Target, a DoxX family protein from Actinomycetes: MSLVRTVARPLLAAIYIKGGIDAFRQPGPRVDKAAPLAHTLAGPLHLPDDPELLVRANGVAQAAFGTLLAFGRFPRLSAAVLAASTVPTTLAGHAFWEESDPAQRKAQLTHFLKNLSMLGGLLLAAVDTEGRPGLAYRAGMASDAVGRTAKQTRREAKHLARTARREAKIAALQARDAVG

Starting design, a 67-residue minibinder: GEAEIVGRMATAMTRLTTLSLEFDASSSPDEMASLKSQIKATIKRILSLFVELLDAMDAAEAAEDHN

Folding the sequences together gives this model.
Amino acid sequence: MSLVRTVARPLLAAIYIKGGIDAFRQPGPRVDKAAPLAHTLAGPLHLPDDPELLVRANGVAQAAFGTLLAFGRFPRLSAAVLAASTVPTTLAGHAFWEESDPAQRKAQLTHFLKNLSMLGGLLLAAVDTEGRPGLAYRAGMASDAVGRTAKQTRREAKHLARTARREAKIAALQARDAVG
Amino acid sequence: GEAEIVGRMATAMTRLTTLSLEFDASSSPDEMASLKSQIKATIKRILSLFVELLDAMDAAEAAEDHN
């Protein structure tokens, strides 16, 4: 049993669960930062151009998939959804190198490095979950009724993961263009 | 595969961290301009690797569906 895995997953999950609940209950602090991204993504993703709604929806996703990550459930889906939330906003949203005010530049640098560390945690979770999670869980799902429910949940999770990956690709490409 | 792409991303993220700290520590306008260019290039590389990772995950899912 790896001590790093036992500690790292709960720590990573706690950040996303806390941040997600805060974003859902109190979206205001995040709306101004999210507005440019929401305007850019609304058309391609067929979403309402409503930054507050998108902040709340992202908060629900972070809380739900942070919880699933903590319990090792649907790790590829959880990693994909959390990466889609984190990668574009971190790498394009905290451009400390463009900030002329030294105090704000240092604050942006701090946020940038913190989120980069969280992305490192997601990369570890993605590698750790490659084909291995659920071996014991799969062996325990022998009953027909449980098996049918598990198939439907897996099918729904695959569709959600494909959607999350498509959205993440769009966001990443637009962030790459925005970096200039 | 996925593990190789993750390795390349980790290397790029380490470089990005180093470049970012050097930028923060620099007082030379010429050095800061060079570091800014390198930071932006490294970010673009990480974003490109992230897209490659997502494509690899799509390919792995397609292979799984055939099994």

The site on the target was almost entirely helical. It combined small and aliphatic side chains (A83, A84, V87, L116, L123, A172, L173) with the aromatics F96, W97 and F112, and it was rich in basic residues, including R76, K158, R162, R165, K169 and R176. Nothing was measured in a lab: the structures and the effect of every replacement were all computed. The starting design, with its two helices, could not be placed reliably on the target. It served as the first parent sequence, meaning the best design so far, from which each mutant was made and against which it was judged.

The mutant F23→L/K44→M was a poorer predicted binder than the parent sequence. It exchanged an aromatic ring in binder helix 1 for a smaller aliphatic side chain and removed a positive charge from helix 2. Neither design had a dependable position on the target, so no contacts could explain the decline or assign it to one replacement. Both were dropped.

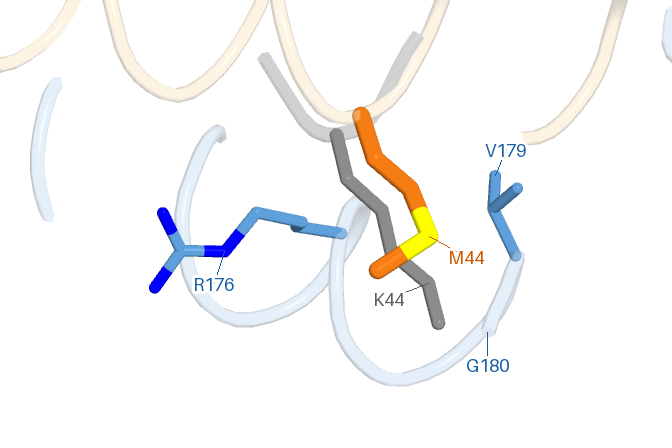
Binder replacement K44→M, with the old side chain in gray, the new one in orange, and target residues R176, V179 and G180 in blue. Throughout, dashed lines are the polar contacts of just the one model drawn; only those that persist from model to model count as bonds in the text.

D55→E left predicted binding about the same. This helix 2 replacement kept the negative charge and lengthened the side chain by a methylene group. The placement of the binder was as uncertain afterwards as before, and the parent sequence kept its aspartate.

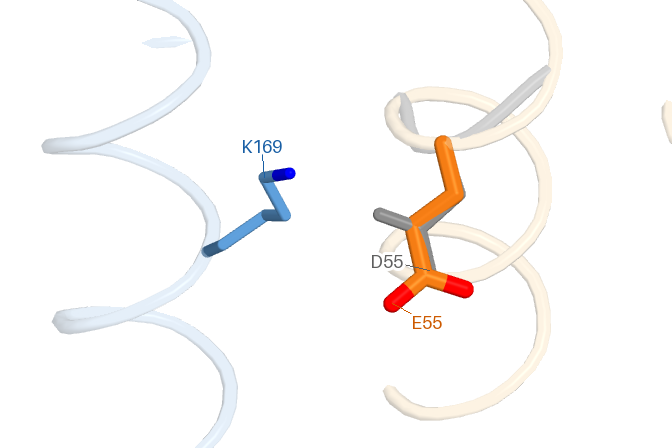
Binder replacement D55→E, shown with target K169.

With L21→F, in helix 1, the modelled interface was essentially no better or worse. One hydrophobic side chain gave way to a larger, aromatic one, but the binder still found no well-defined place on the target. There were no reliable contacts to compare, and the replacement was not kept.

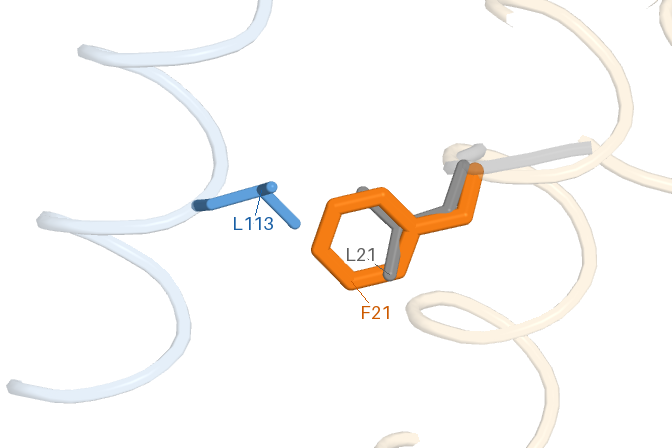
Binder replacement L21→F, shown with target L113.

A3→R/M13→K was predicted to strengthen binding. With these two helix 1 replacements, the binder took up a definite position on the target. Binder R3 only grazed target T129, while binder K13 lay against target L116 and G120. Lysine has a long hydrocarbon stem that can pack beside a leucine, and a glycine in a helix leaves room for a neighbor to come close. That may have suited K13, although its charge had no evident partner. Because the replacements arrived together, neither could be given the credit alone. Both were carried into the new parent sequence.

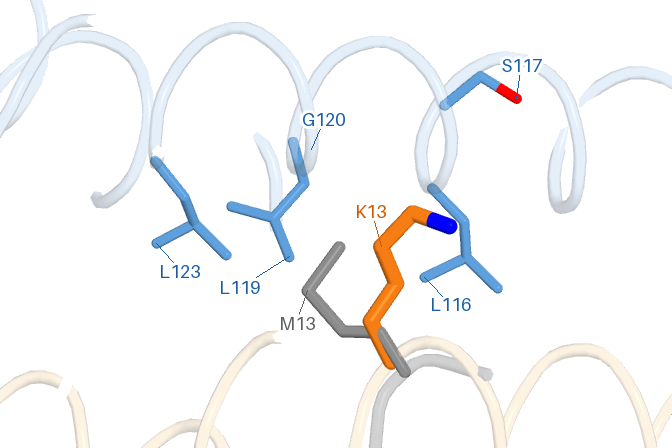
Binder replacement M13→K among target L116, S117, L119, G120 and L123.

The modelled interface deteriorated with E61→M. In the parent sequence, this glutamate near the end of binder helix 2 had rested against target R162 and formed salt bridges with target R162 and R165. Methionine has a similar reach but no charge, and the mutant could no longer be placed with confidence. Charge pairing with these arginines therefore seemed to help hold the helix in position. E61 stayed.

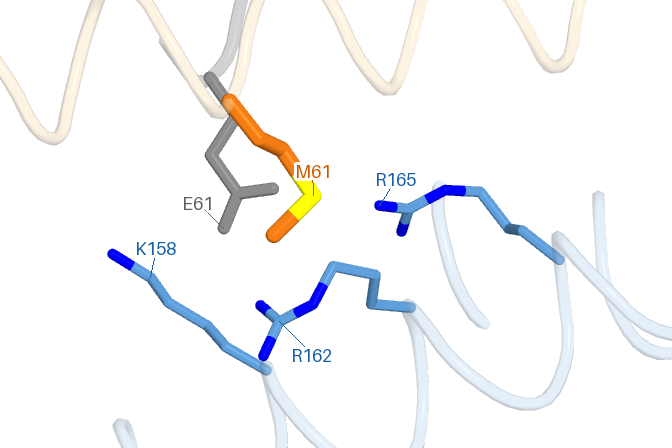
Binder replacement E61→M, shown with target K158, R162 and R165.

V51→A/L54→R was predicted to weaken binding. The two positions lay about a turn apart on binder helix 2, where V51 had contacted target K169 and L173, and L54 had fitted against target R165, A168 and K169. The mutant had no settled binding mode. The stems of arginine and lysine offer a surface for hydrophobic packing, and alanine probably covered too little of it, while the new arginine would have brought positive charge into an already basic patch. Either effect could have been responsible, and the pair was discarded.

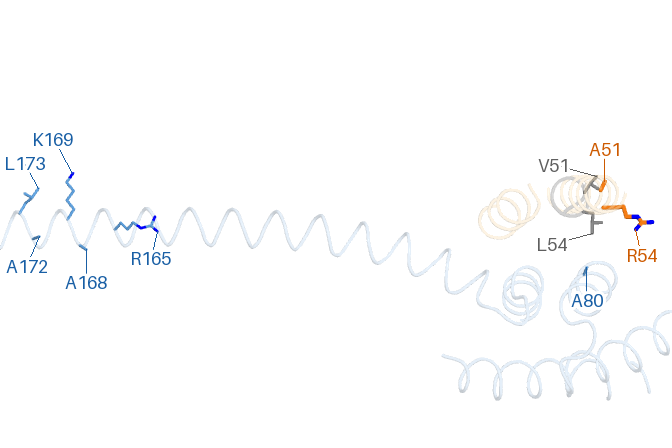
Binder replacements V51→A/L54→R, shown with target A80, R165, A168, K169, A172 and L173.

S20→Y made a poorer predicted binder. The small serine on binder helix 1 had sat against target F96, and with tyrosine there the binder's position became uncertain. An aromatic neighbor can be a good partner for another ring, but only where there is space, and the likeliest reading was that tyrosine was too bulky for this spot. The serine was retained.

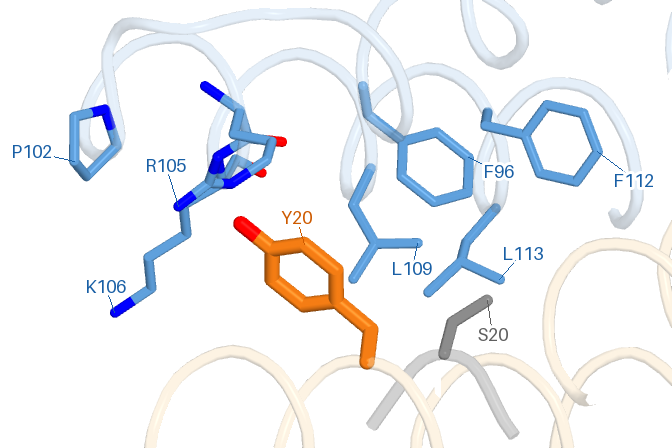
Binder replacement S20→Y, with target residues including F96, R105, K106, L109 and F112.

For L16→H/L53→Y, the prediction was much weaker binding. Binder L16, in helix 1, had packed with target F112 and L116, whereas binder L53, in helix 2, had made no consistent contact with the target. No trustworthy arrangement of the complex emerged for the mutant. Putting a polar histidine against two hydrophobic residues was a plausible cause, but the tyrosine might also have disturbed the binder's own fold, and the two effects were not separated. Neither replacement was carried forward.

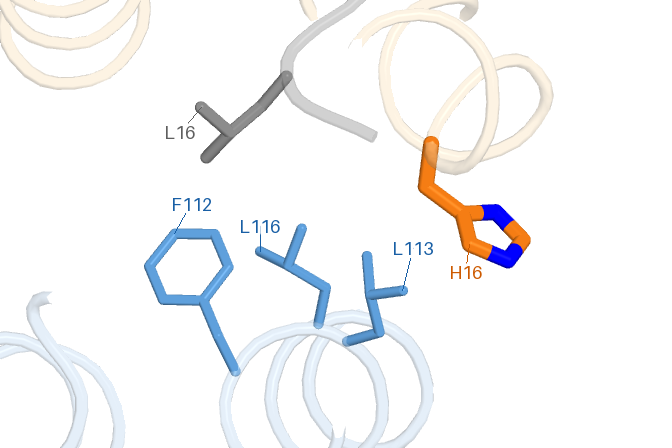
Binder replacement L16→H, with the mutant laid onto the pose of the parent sequence beside target F112, L113 and L116.

M57→Q gave a better predicted binder. Methionine at this helix 2 position had leaned on target R165. Glutamine kept that contact and reached target R76 as well. It is close to methionine in length but ends in a polar amide, which probably made it a better neighbor for two charged arginines. Q57 joined R3 and K13 in the parent sequence.

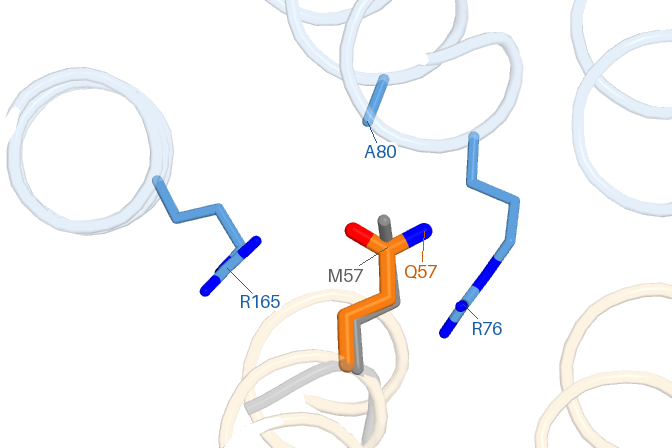
Binder replacement M57→Q, shown with target R76, A80 and R165.

D55→G was predicted to diminish binding. The aspartate on binder helix 2 had formed a salt bridge with target K169, and glycine hardly reached that lysine. Losing the charge pair was a likely cause, and glycine's flexibility may also have loosened the helix. Both readings fitted the earlier neutral result for D55→E, which preserved the charge and is comfortable in a helix, although that mutant was made before the binder had a defined position. D55 remained in place.

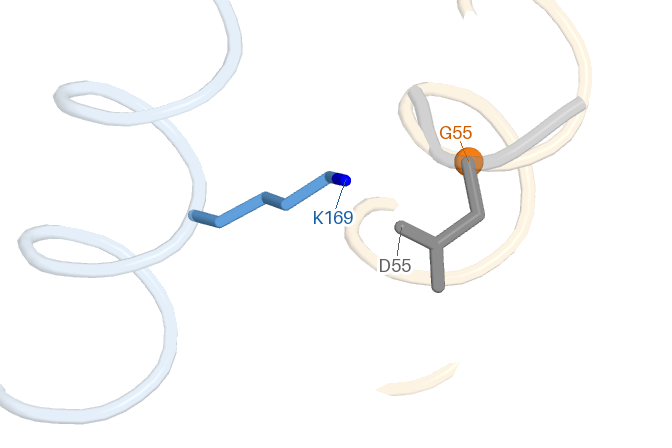
Binder replacement D55→G, shown with target K169.

With E2→M, the modelled interface deteriorated. The glutamate at the start of binder helix 1 had been paired with target R76 in a salt bridge, while methionine merely brushed target E130. Elsewhere, binder F50 gained a contact with target V87, and binder E64 formed its own salt bridge with target R76. These gains apparently did not make up for the lost attachment at the tip of helix 1, and the mutant was set aside.

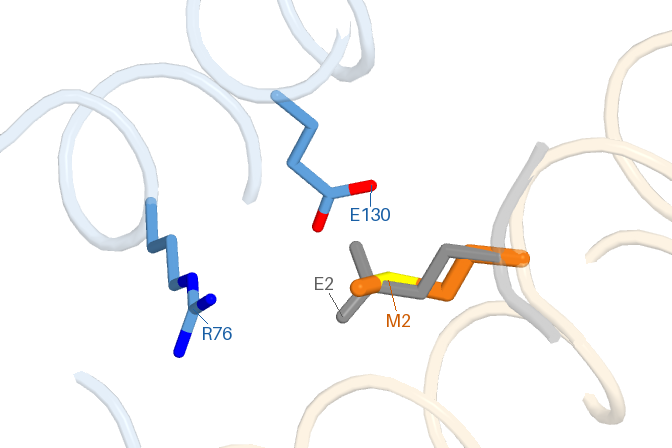
Binder replacement E2→M, shown with target R76 and E130.

The mutant K40→P was a poorer predicted binder. Binder K40, in helix 2, had lain against target V179 and hydrogen-bonded to its backbone. Proline contacted target W97 instead, and binder I43 took over the packing with V179. Proline cannot donate a hydrogen bond and tends to distort a helix, so either property could have outweighed the new contacts. The lysine was kept.

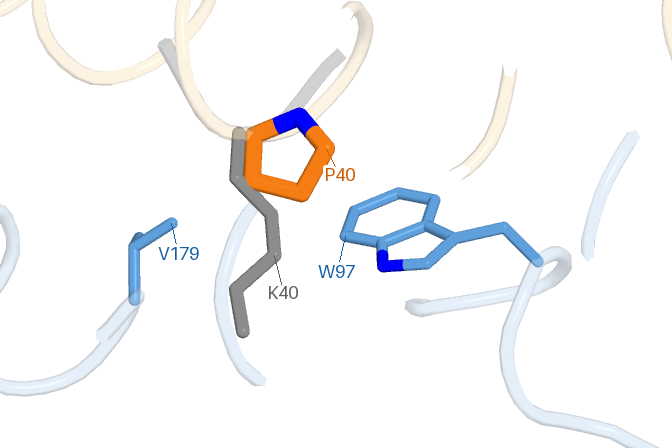
Binder replacement K40→P, shown with target W97 and V179.

V51→T was predicted to weaken binding. Threonine has nearly the shape of valine, and from binder helix 2 it touched the same target residues, K169 and L173. However, it put a hydroxyl where a methyl group had been, and the nearby salt bridge between binder D58 and target K169 disappeared. The position seemed to prefer a fully nonpolar side chain of about valine's size, a reading also consistent with the double mutant that contained V51→A. The parent sequence was unchanged.

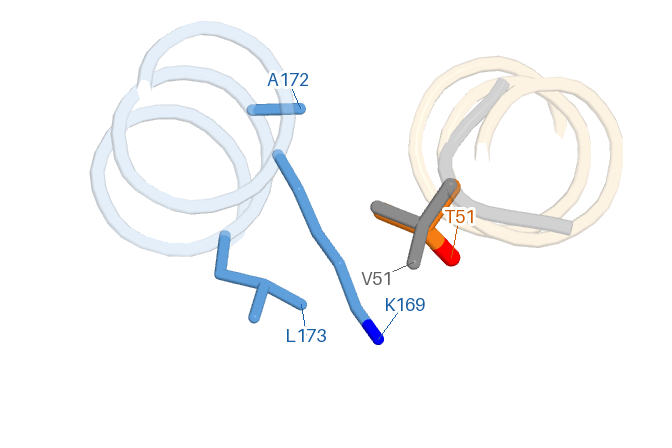
Binder replacement V51→T, shown with target K169, A172 and L173.

The modelled interface deteriorated sharply with V6→L/L47→W. In binder helix 1, L6 contacted target L123 and V127 just as valine had. In helix 2, L47 had nestled among target V87, A172, A175 and R176. Tryptophan kept the last three partners but exchanged target V87 for P88 and L91. This shift suggested that the large ring did not fit the space leucine had filled between the target helices, though a cost from V6→L could not be excluded. Both replacements were dropped.

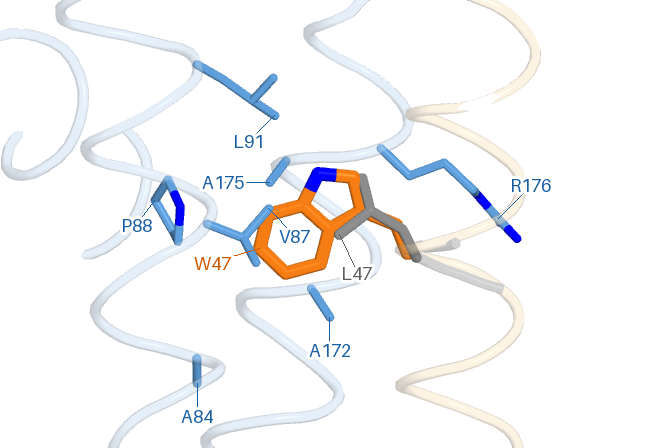
Binder replacement L47→W among target A84, V87, P88, L91, A172, A175 and R176.

F50→L was predicted to boost binding greatly. The phenylalanine on binder helix 2 had touched target A83, A84, A168 and A172, while leucine touched only A83 and A84. Elsewhere, binder R3 came to rest against target V127, and binder Q57 gained a hydrogen bond to the backbone of target R76. The rigid ring may have propped the binder away from this alanine-lined surface, with the smaller leucine letting both helices seat more closely. A side chain with fewer neighbors could thus go with a much better predicted interface. L50 was kept.

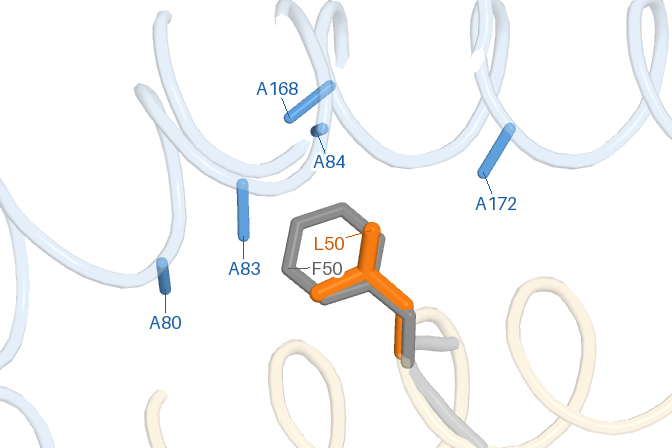
Binder replacement F50→L among target A80, A83, A84, A168 and A172.

The best design overall carried A3→R/M13→K/F50→L/M57→Q. It was a far better predicted binder than the starting design, and its interface was modelled with confidence.

Final sequence: GEREIVGRMATAKTRLTTLSLEFDASSSPDEMASLKSQIKATIKRILSLLVELLDAQDAAEAAEDHN

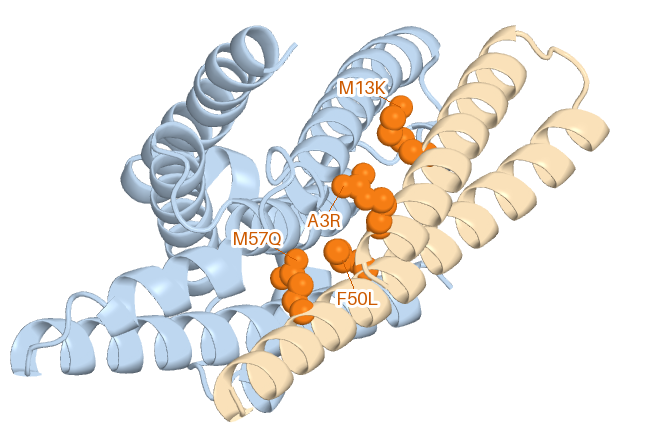
The whole final complex, with the target in pale blue, the binder in pale orange, and the side chains that differ from the starting design as orange spheres.

Against this target, the predictions favored two helices presenting medium-sized aliphatic side chains. On binder helix 2, L47, L50, V51 and L54 covered a target surface made of alanines, V87, L173 and the stems of basic residues. On helix 1, binder V6 and M9 met target L123, and binder L16 met target F112 and L116. The same helix did better with the pair R3 and K13, beside target V127 and G120 respectively, and with a small residue at position 20. Target F96 and W97 were covered by binder F23 and I39, though no single replacement tested either.

Around this core, the predictions favored acidic and polar partners for the target's positive charges: binder E2 for target R76, binder D55 for target K169, binder E61 for target R162 and R165, and the amide of binder Q57 between target R76 and R165. Binder K40 supplied a hydrogen bond to the backbone of target V179. The predictions argued against removing those acids, making position 51 polar, or putting glycine or proline into helix 2. They also disfavored aromatic bulk at binder positions 20 and 50 and, on the less certain evidence of double mutants, tryptophan at 47, histidine at 16 and arginine at 54.